Student: The target is nicotinamide-nucleotide amidase from Micromonosporaceae: MLPEEIVANLFKRHGLTLATAESLTGGMVGERVTSVPGASAYYLGGVITYATEAKRDVLGVSADVLRTDGPVSSRAASEMALRASERFGSSVGVATTGVAGPAMQDGHPVGTLFVGICCHGQVRCLPFRGPDGSREEIRRWASEMALNAVIDAVRDARPVGDR

The starting minibinder is: SKAEEQALINKIRVLFFKGYGSQGKEISEDEIVKELDELIKLNPEFAAAYKKLVEAKSPKDKAEAEAVLNTALYAAAR

Computed backbone of the complex, before any changes:
């Protein structure tokens, strides 16, 4: 079962809603979510804040965070997820920022990924270090990690069931 | 068995996920190490990532070790 299909089942089952804020993935998380028929029942929308300034001006990420930590950082990812959830009024917000390559960015190697999650008022950031790969491979991998993080957020809000 | 391995992977992923809070919740390192010790018996591929985590001496090295381990856990849960 693809991660986006699991997300669809979980969100419909539990009456949750989702919003996205994407940088390096360029809309790929939202594309994968909406590729599952019936996504309009739970997916409220997303933003693509690809430029550093758009993170501040469109989404409201703190200027201090962007200046001190940069747009590729755990704090930026966390704020992007929070602001996406607030902007859309969703139960869950998920954000991606990182380095798809081919060049490094701000000293971060290609494959650097931060996934921000906002769920039930709790904000988290999951760090990942992807494999070597093309820009397309890294962006797709990053979108998959974002969807897996969403699945974990929903399951963390639930009692541990049968394995 | 594969079922036991998958259950450990999912448990460790949950423990790491709970520890990554902006509100300062602390990762339960002792519990994570205990479960990783069991996972390595079932899947030795995690041994290198685990060693990197427990031997990390600086916050930067620990963050990198966590990113590497987290990536491996998510890849194996597919």
């Amino acid at each position: 079962m693809l991660p986006e299909e699991i997300v669809a089942n979980l969100f419909k089952r539990h009456g949750l809603t989702l919003a996205t804020a994407e940088s390096l993935t360029g809309g790929m998380v939202g594309e994968r979510v909406t590729s599952v028929p019936g996504a309009s029942a739970y997916y409220l929308g997303g933003v693509i804040t690809y430029a550093t300034e758009a993170k501040r001006d469109v989404l409201g990420v703190s200027a201090d965070v962007l200046r001190t930590d940069g747009p590729v950082s755990s704090r930026a990812a966390s704020e992007m997820a929070l602001r996406a959830s607030e902007r859309f009024g969703s139960s869950v917000g998920v954000a991606t920022t990182g380095v798809a390559g081919p060049a490094m960015q701000d000293g971060h190697p290609v494959g650097t990924l931060f996934v921000g999650i906002c769920c039930h008022g709790q904000v988290r950031c999951l760090p990942f270090r992807g494999p070597d790969g093309s820009r397309e491979e890294i962006r797709r991998w990053a979108s998959e990690m974002a969807l897996n993080a969403v699945i974990d957020a929903v399951r963390d809000a639930r009692p541990v069931g049968d394995r | 068995s594969k079922a036991e391995e998958q259950a450990l992977i999912n448990k460790i992923r949950v423990l790491f996920f709970k520890g990554y809070g902006s509100q300062g919740k602390e990762i339960s390192e002792d519990e994570i190490v205990k479960e990783l010790d069991e996972l390595i018996k079932l899947n030795p591929e995690f041994a290198a990532a685990y060693k990197k985590l427990v031997e990390a001496k600086s916050p930067k090295d620990k963050a990198e070790a966590e990113a590497v381990l987290n990536t491996a856990l998510y890849a194996a849960a597919r």

All structures and binding outcomes here come from computed models of the complex, not from measurements.

What happens when the binder takes the changes F17P and Y74F?

Tutor: It is a poorer predicted binder, so the starting design remains the incumbent, the best so far. In helix 1, F17 lies against target R124, L126, D152, A153 and D156, whereas proline makes no lasting contact and may distort the helix. In helix 4, Y74F gives up a hydrogen bond to target D152 and trades contact with M145 for A149. Either change could be responsible.

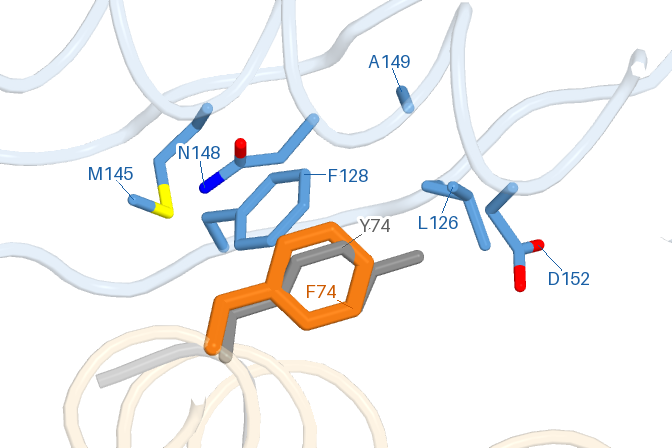
Binder Y74F beside target L126, F128, M145, N148, A149 and D152, with the old side chain gray, the new one orange and target residues blue. Only one of the repeated predictions is pictured each time, with dashes for its possible hydrogen bonds; some don't hold up in repeat predictions, and the text doesn't count them.

Student: What about G21E with K25Y?

Tutor: The pair is predicted to diminish binding and is dropped. Binder position 21, in helix 1, only grazes target Q122, V123 and R124 with either residue. The new loop tyrosine reaches target S78 and C125, where lysine had no stable partner, but binder F17 loses contact with target D152. Extra contacts at the edge need not improve a design.

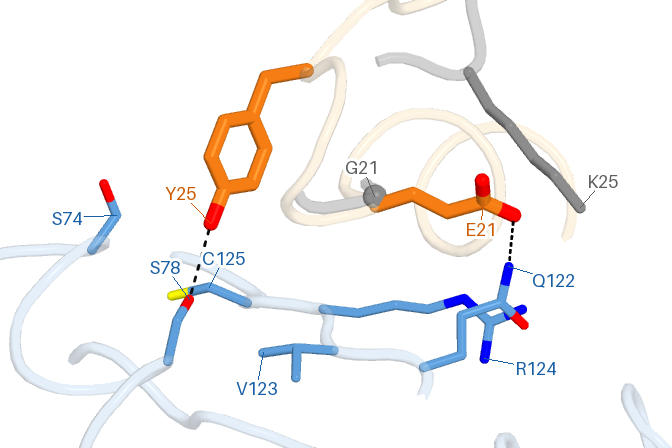
Binder G21E and K25Y near target S78, Q122, V123, R124 and C125.

Student: How does the step with F17V and E64D fare?

Tutor: It is predicted to be tolerated, roughly matching the incumbent, which stays. Valine keeps contact with target L126, D152 and A153 but loses R124 and D156, while aspartate in helix 4 preserves the salt bridge to target R129. Binder Y20 and S22 lose contacts and R13, V14 and E66 gain some, which may even things out.

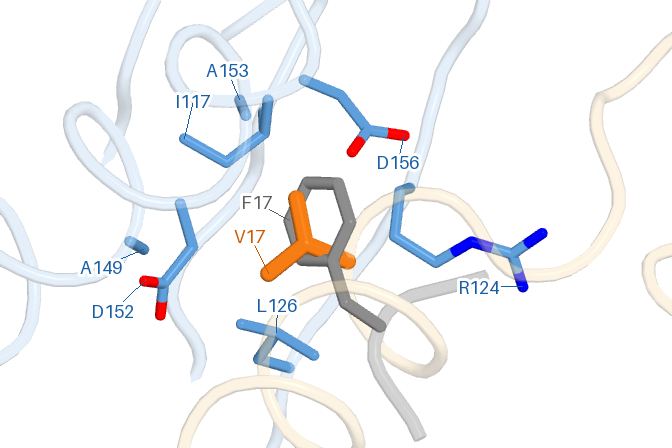
Binder F17V with target R124, L126, D152, A153 and D156.

Student: And K25H alone?

Tutor: That variant is predicted to bind more weakly, so lysine stays. Neither side chain settles against the target from this binder loop, and the contacts do not explain the result.

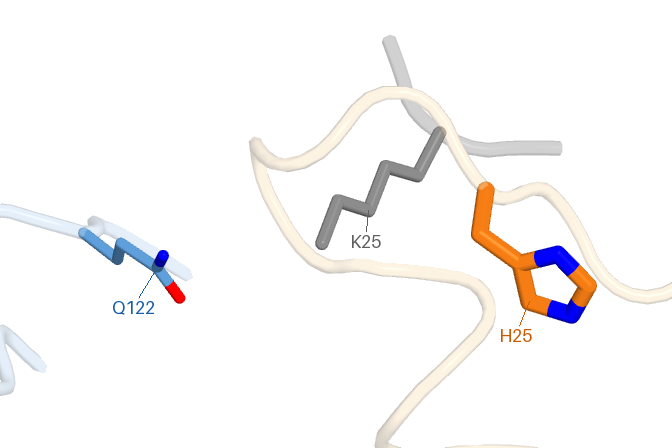
Binder K25H near target Q122.

Student: What does Y20L do?

Tutor: It is predicted to be damaging and is set aside. Binder Y20, in helix 1, rests on L126 and P127 of a target strand, and leucine holds on to neither. It is hydrophobic too, but probably lacks the ring's reach.

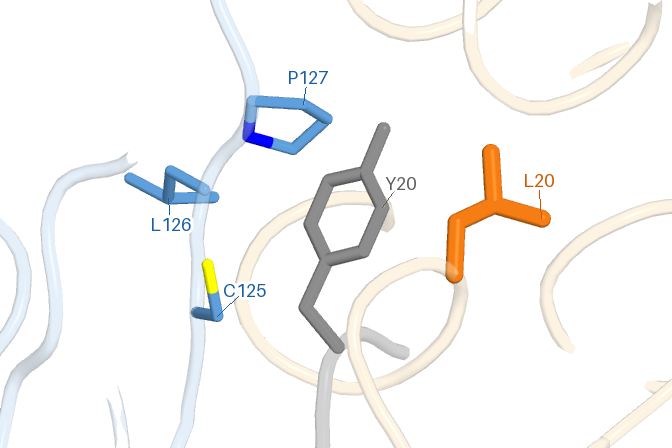
Binder Y20L beside target C125, L126 and P127.

Student: Suppose K18E and A67V come together.

Tutor: The design is a far poorer predicted binder, with no reliable placement on the target, and is discarded. In the incumbent, K18 in helix 1 forms a salt bridge with target D156, and A67 in helix 4 sits against target P127 and F128. Glutamate could repel that aspartate and valine could crowd the strand, but this step cannot separate the two effects.

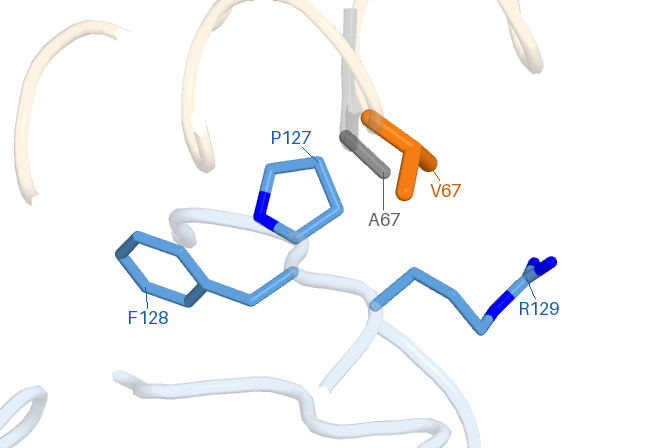
Binder A67V with target P127, F128 and R129.

Student: How about N70L?

Tutor: It is predicted to boost binding and becomes the incumbent. Binder N70, in helix 4, hydrogen-bonds to the backbone of target P127 and touches F128. Leucine gives up the bond but lies across target L126, P127 and F128. That patch is nonpolar, so covering it is probably worth more than the polar link.

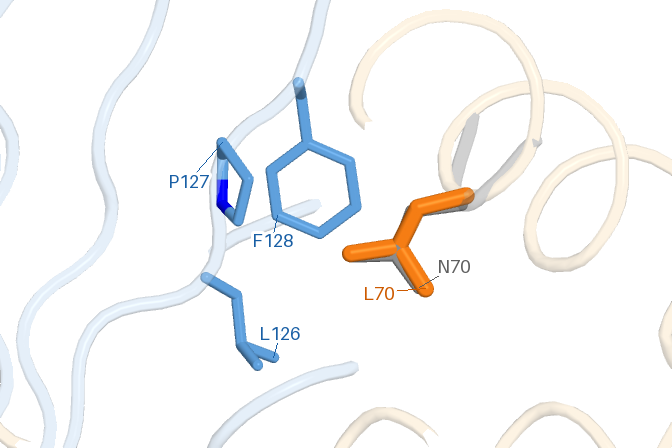
Binder N70L against target L126, P127 and F128.

Student: With L70 in the binder, what comes of A67L?

Tutor: This design is predicted to bind much more weakly, so alanine stays. Leucine retains target P127 and F128 and adds R129, while binder T71 no longer nestles against that arginine. The helix may run so close to the strand here that a bulkier side chain disturbs the fit.

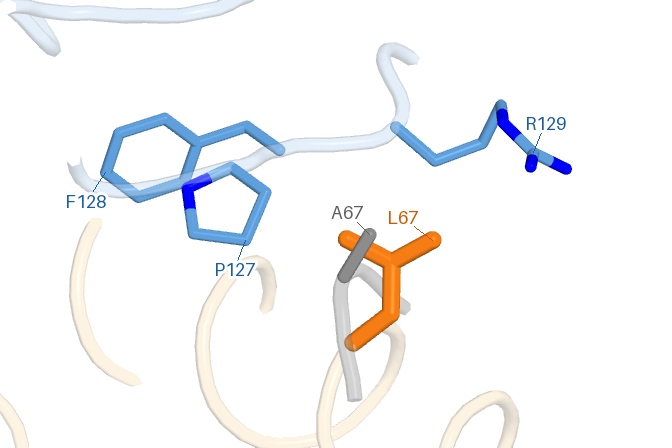
Binder A67L next to target P127, F128 and R129.

Student: What about F17W with T71S?

Tutor: The result is a better predicted binder, and both changes carry forward. Tryptophan keeps phenylalanine's target neighbours, extends to I117 and hydrogen-bonds to D156, though the backbone bond to target R124 goes. Serine, in helix 4, keeps threonine's hydrogen bond to the backbone of target R129 with less packing. The larger ring and its hydrogen-bond donor plausibly suit this partly nonpolar, partly acidic patch, but neither change is tested alone.

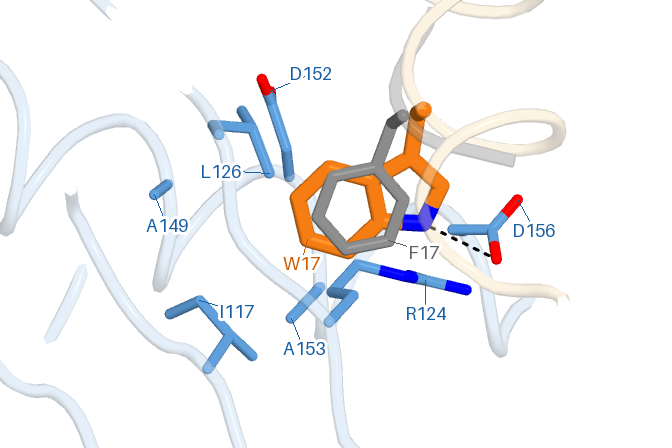
Binder F17W among target I117, R124, L126, D152, A153 and D156.

Student: And R13Q together with E64P?

Tutor: They are predicted to diminish binding sharply, and neither is kept. Binder R13, in helix 1, pairs with target D152, and binder E64 with target R129. Glutamine merely brushes the aspartate, and proline has no lasting partner, so both salt bridges vanish. Proline may also strain helix 4.

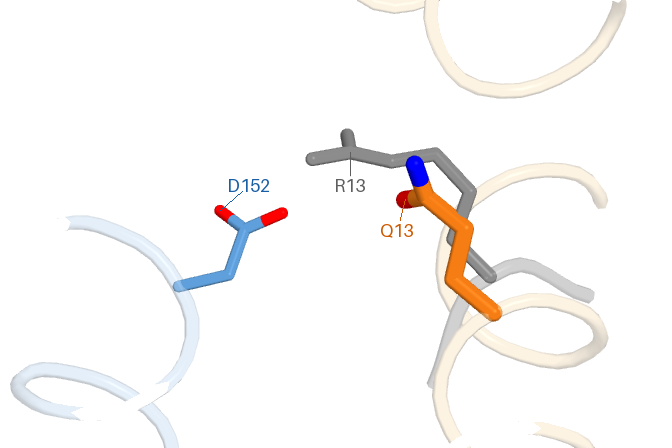
Binder R13Q near target D152.

Student: How does A67E turn out?

Tutor: It is predicted to be severely damaging, leaving the incumbent in place. Glutamate gains a salt bridge to target R129 and still touches P127, but loses alanine's contact with F128. Like leucine, it may be too large for this spot, even with an opposite charge within reach.

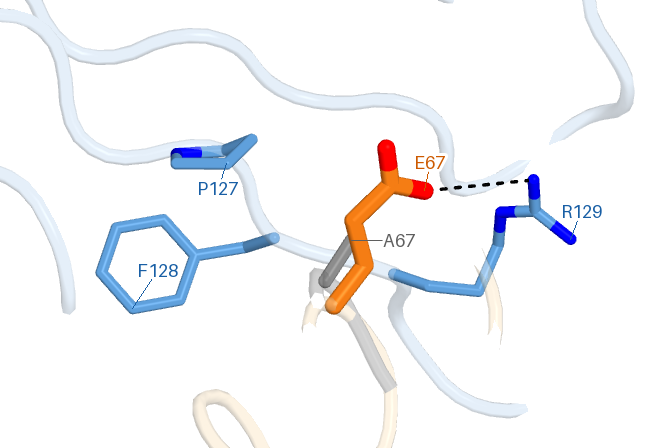
Binder A67E beside target P127, F128 and R129.

Student: What if the only change is R13H?

Tutor: That gives a far poorer predicted binder, so arginine remains. Histidine hydrogen-bonds to target D152, but it is shorter and mostly uncharged, and the salt bridge is gone. This suggests that arginine's charge and length matter here, which also fits the glutamine step.

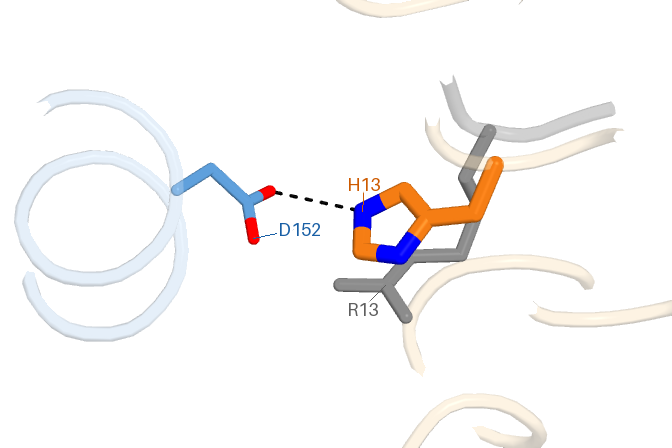
Binder R13H with target D152.

Student: What do V68T and Y74E do?

Tutor: They are predicted to be highly damaging and are rejected, with no trustworthy bound arrangement emerging. In the incumbent's helix 4, V68 leans on target R129, while Y74 covers target L126, F128, M145 and N148 and hydrogen-bonds to D152. Glutamate would remove that aromatic cover and put one acid beside another, a likely cause, although threonine may contribute.

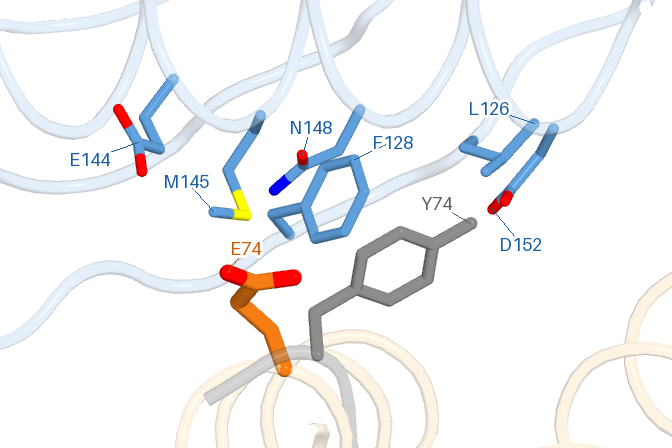
Binder Y74E, overlaid on the incumbent's pose, with target L126, F128, E144, M145, N148 and D152.

Student: And the step combining Y20M and A67F?

Tutor: That design is predicted to bind far more weakly and is dropped. Methionine touches target L126 and P127, where the incumbent's tyrosine touches only P127. Phenylalanine adds target F114 and R129 to alanine's partners, but binder V68 loses its hold on that arginine. Crowding at binder position 67 would fit every replacement tried there, though methionine's share is unknown.

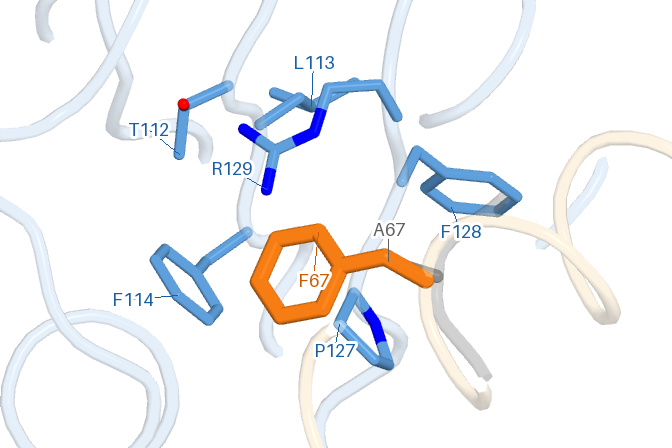
Binder A67F near target F114, P127, F128 and R129.

Student: What about S28P with E45D?

Tutor: The pair is predicted to be advantageous and joins the incumbent. Binder position 28 is in a loop and 45 in helix 3, and neither engages the target steadily before or after. Elsewhere, binder W17 gains a backbone hydrogen bond to target R124, and binder K25 bonds to the backbone of target V123. Proline might stiffen the loop in a helpful shape, but no direct contact explains the gain, and neither change can take sole credit.

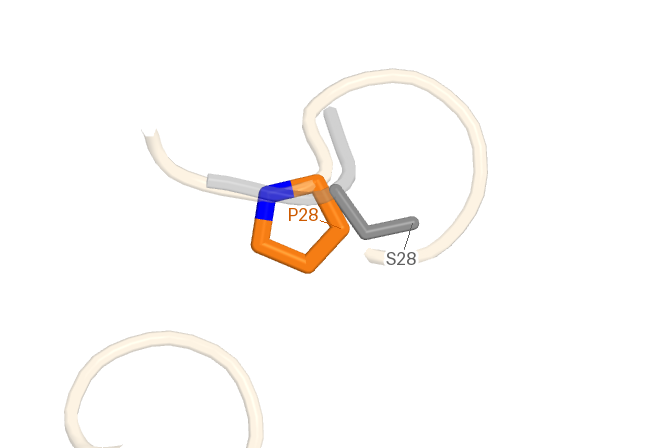
Binder S28P, with no target residue near enough to show.

Student: Which design comes out best overall?

Tutor: The one carrying F17W, S28P, E45D, N70L and T71S, which is predicted to bind far more tightly than the start: SKAEEQALINKIRVLFWKGYGSQGKEIPEDEIVKELDELIKLNPDFAAAYKKLVEAKSPKDKAEAEAVLLSALYAAAR

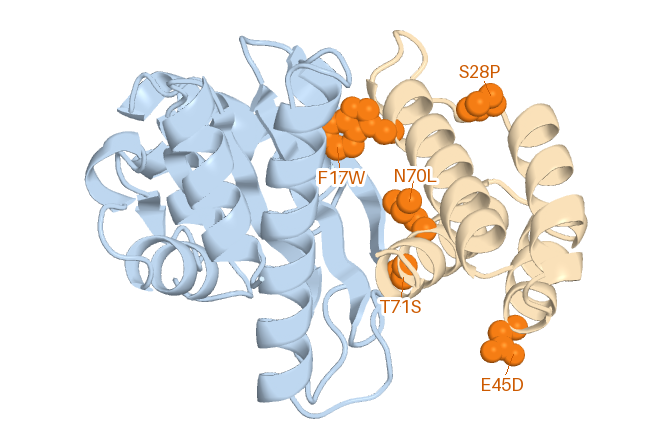
The whole final complex, with the target pale blue, the binder pale orange and side chains that differ from the start as orange spheres.

Student: So what does this target want from a binder?

Tutor: The predictions favor nonpolar cover over target L126, P127 and F128, supplied by binder helices 1 and 4 and flanked by salt bridges. On the binder, that means leucine at 70, tyrosine at 20, and large rings at 17 and 74 that can also hydrogen-bond to target D156 and D152, respectively. The evidence for those last two positions comes from paired changes, and valine at 17 is tolerated in one pair.

They also favor arginine at binder position 13 facing target D152, an acid at 64 facing target R129, and a small hydroxyl side chain at 71 for that arginine's backbone. Binder position 67 does best as alanine, since every larger residue tried there belongs to a far poorer predicted binder.

The predictions argue against proline at binder positions 17 and 64, and against acids at 18 and 74 facing the target's aspartates, though each comes with a second change. Above all, they discourage adding bulk where helix 4 already lies close to the target strand, even when it brings new contacts.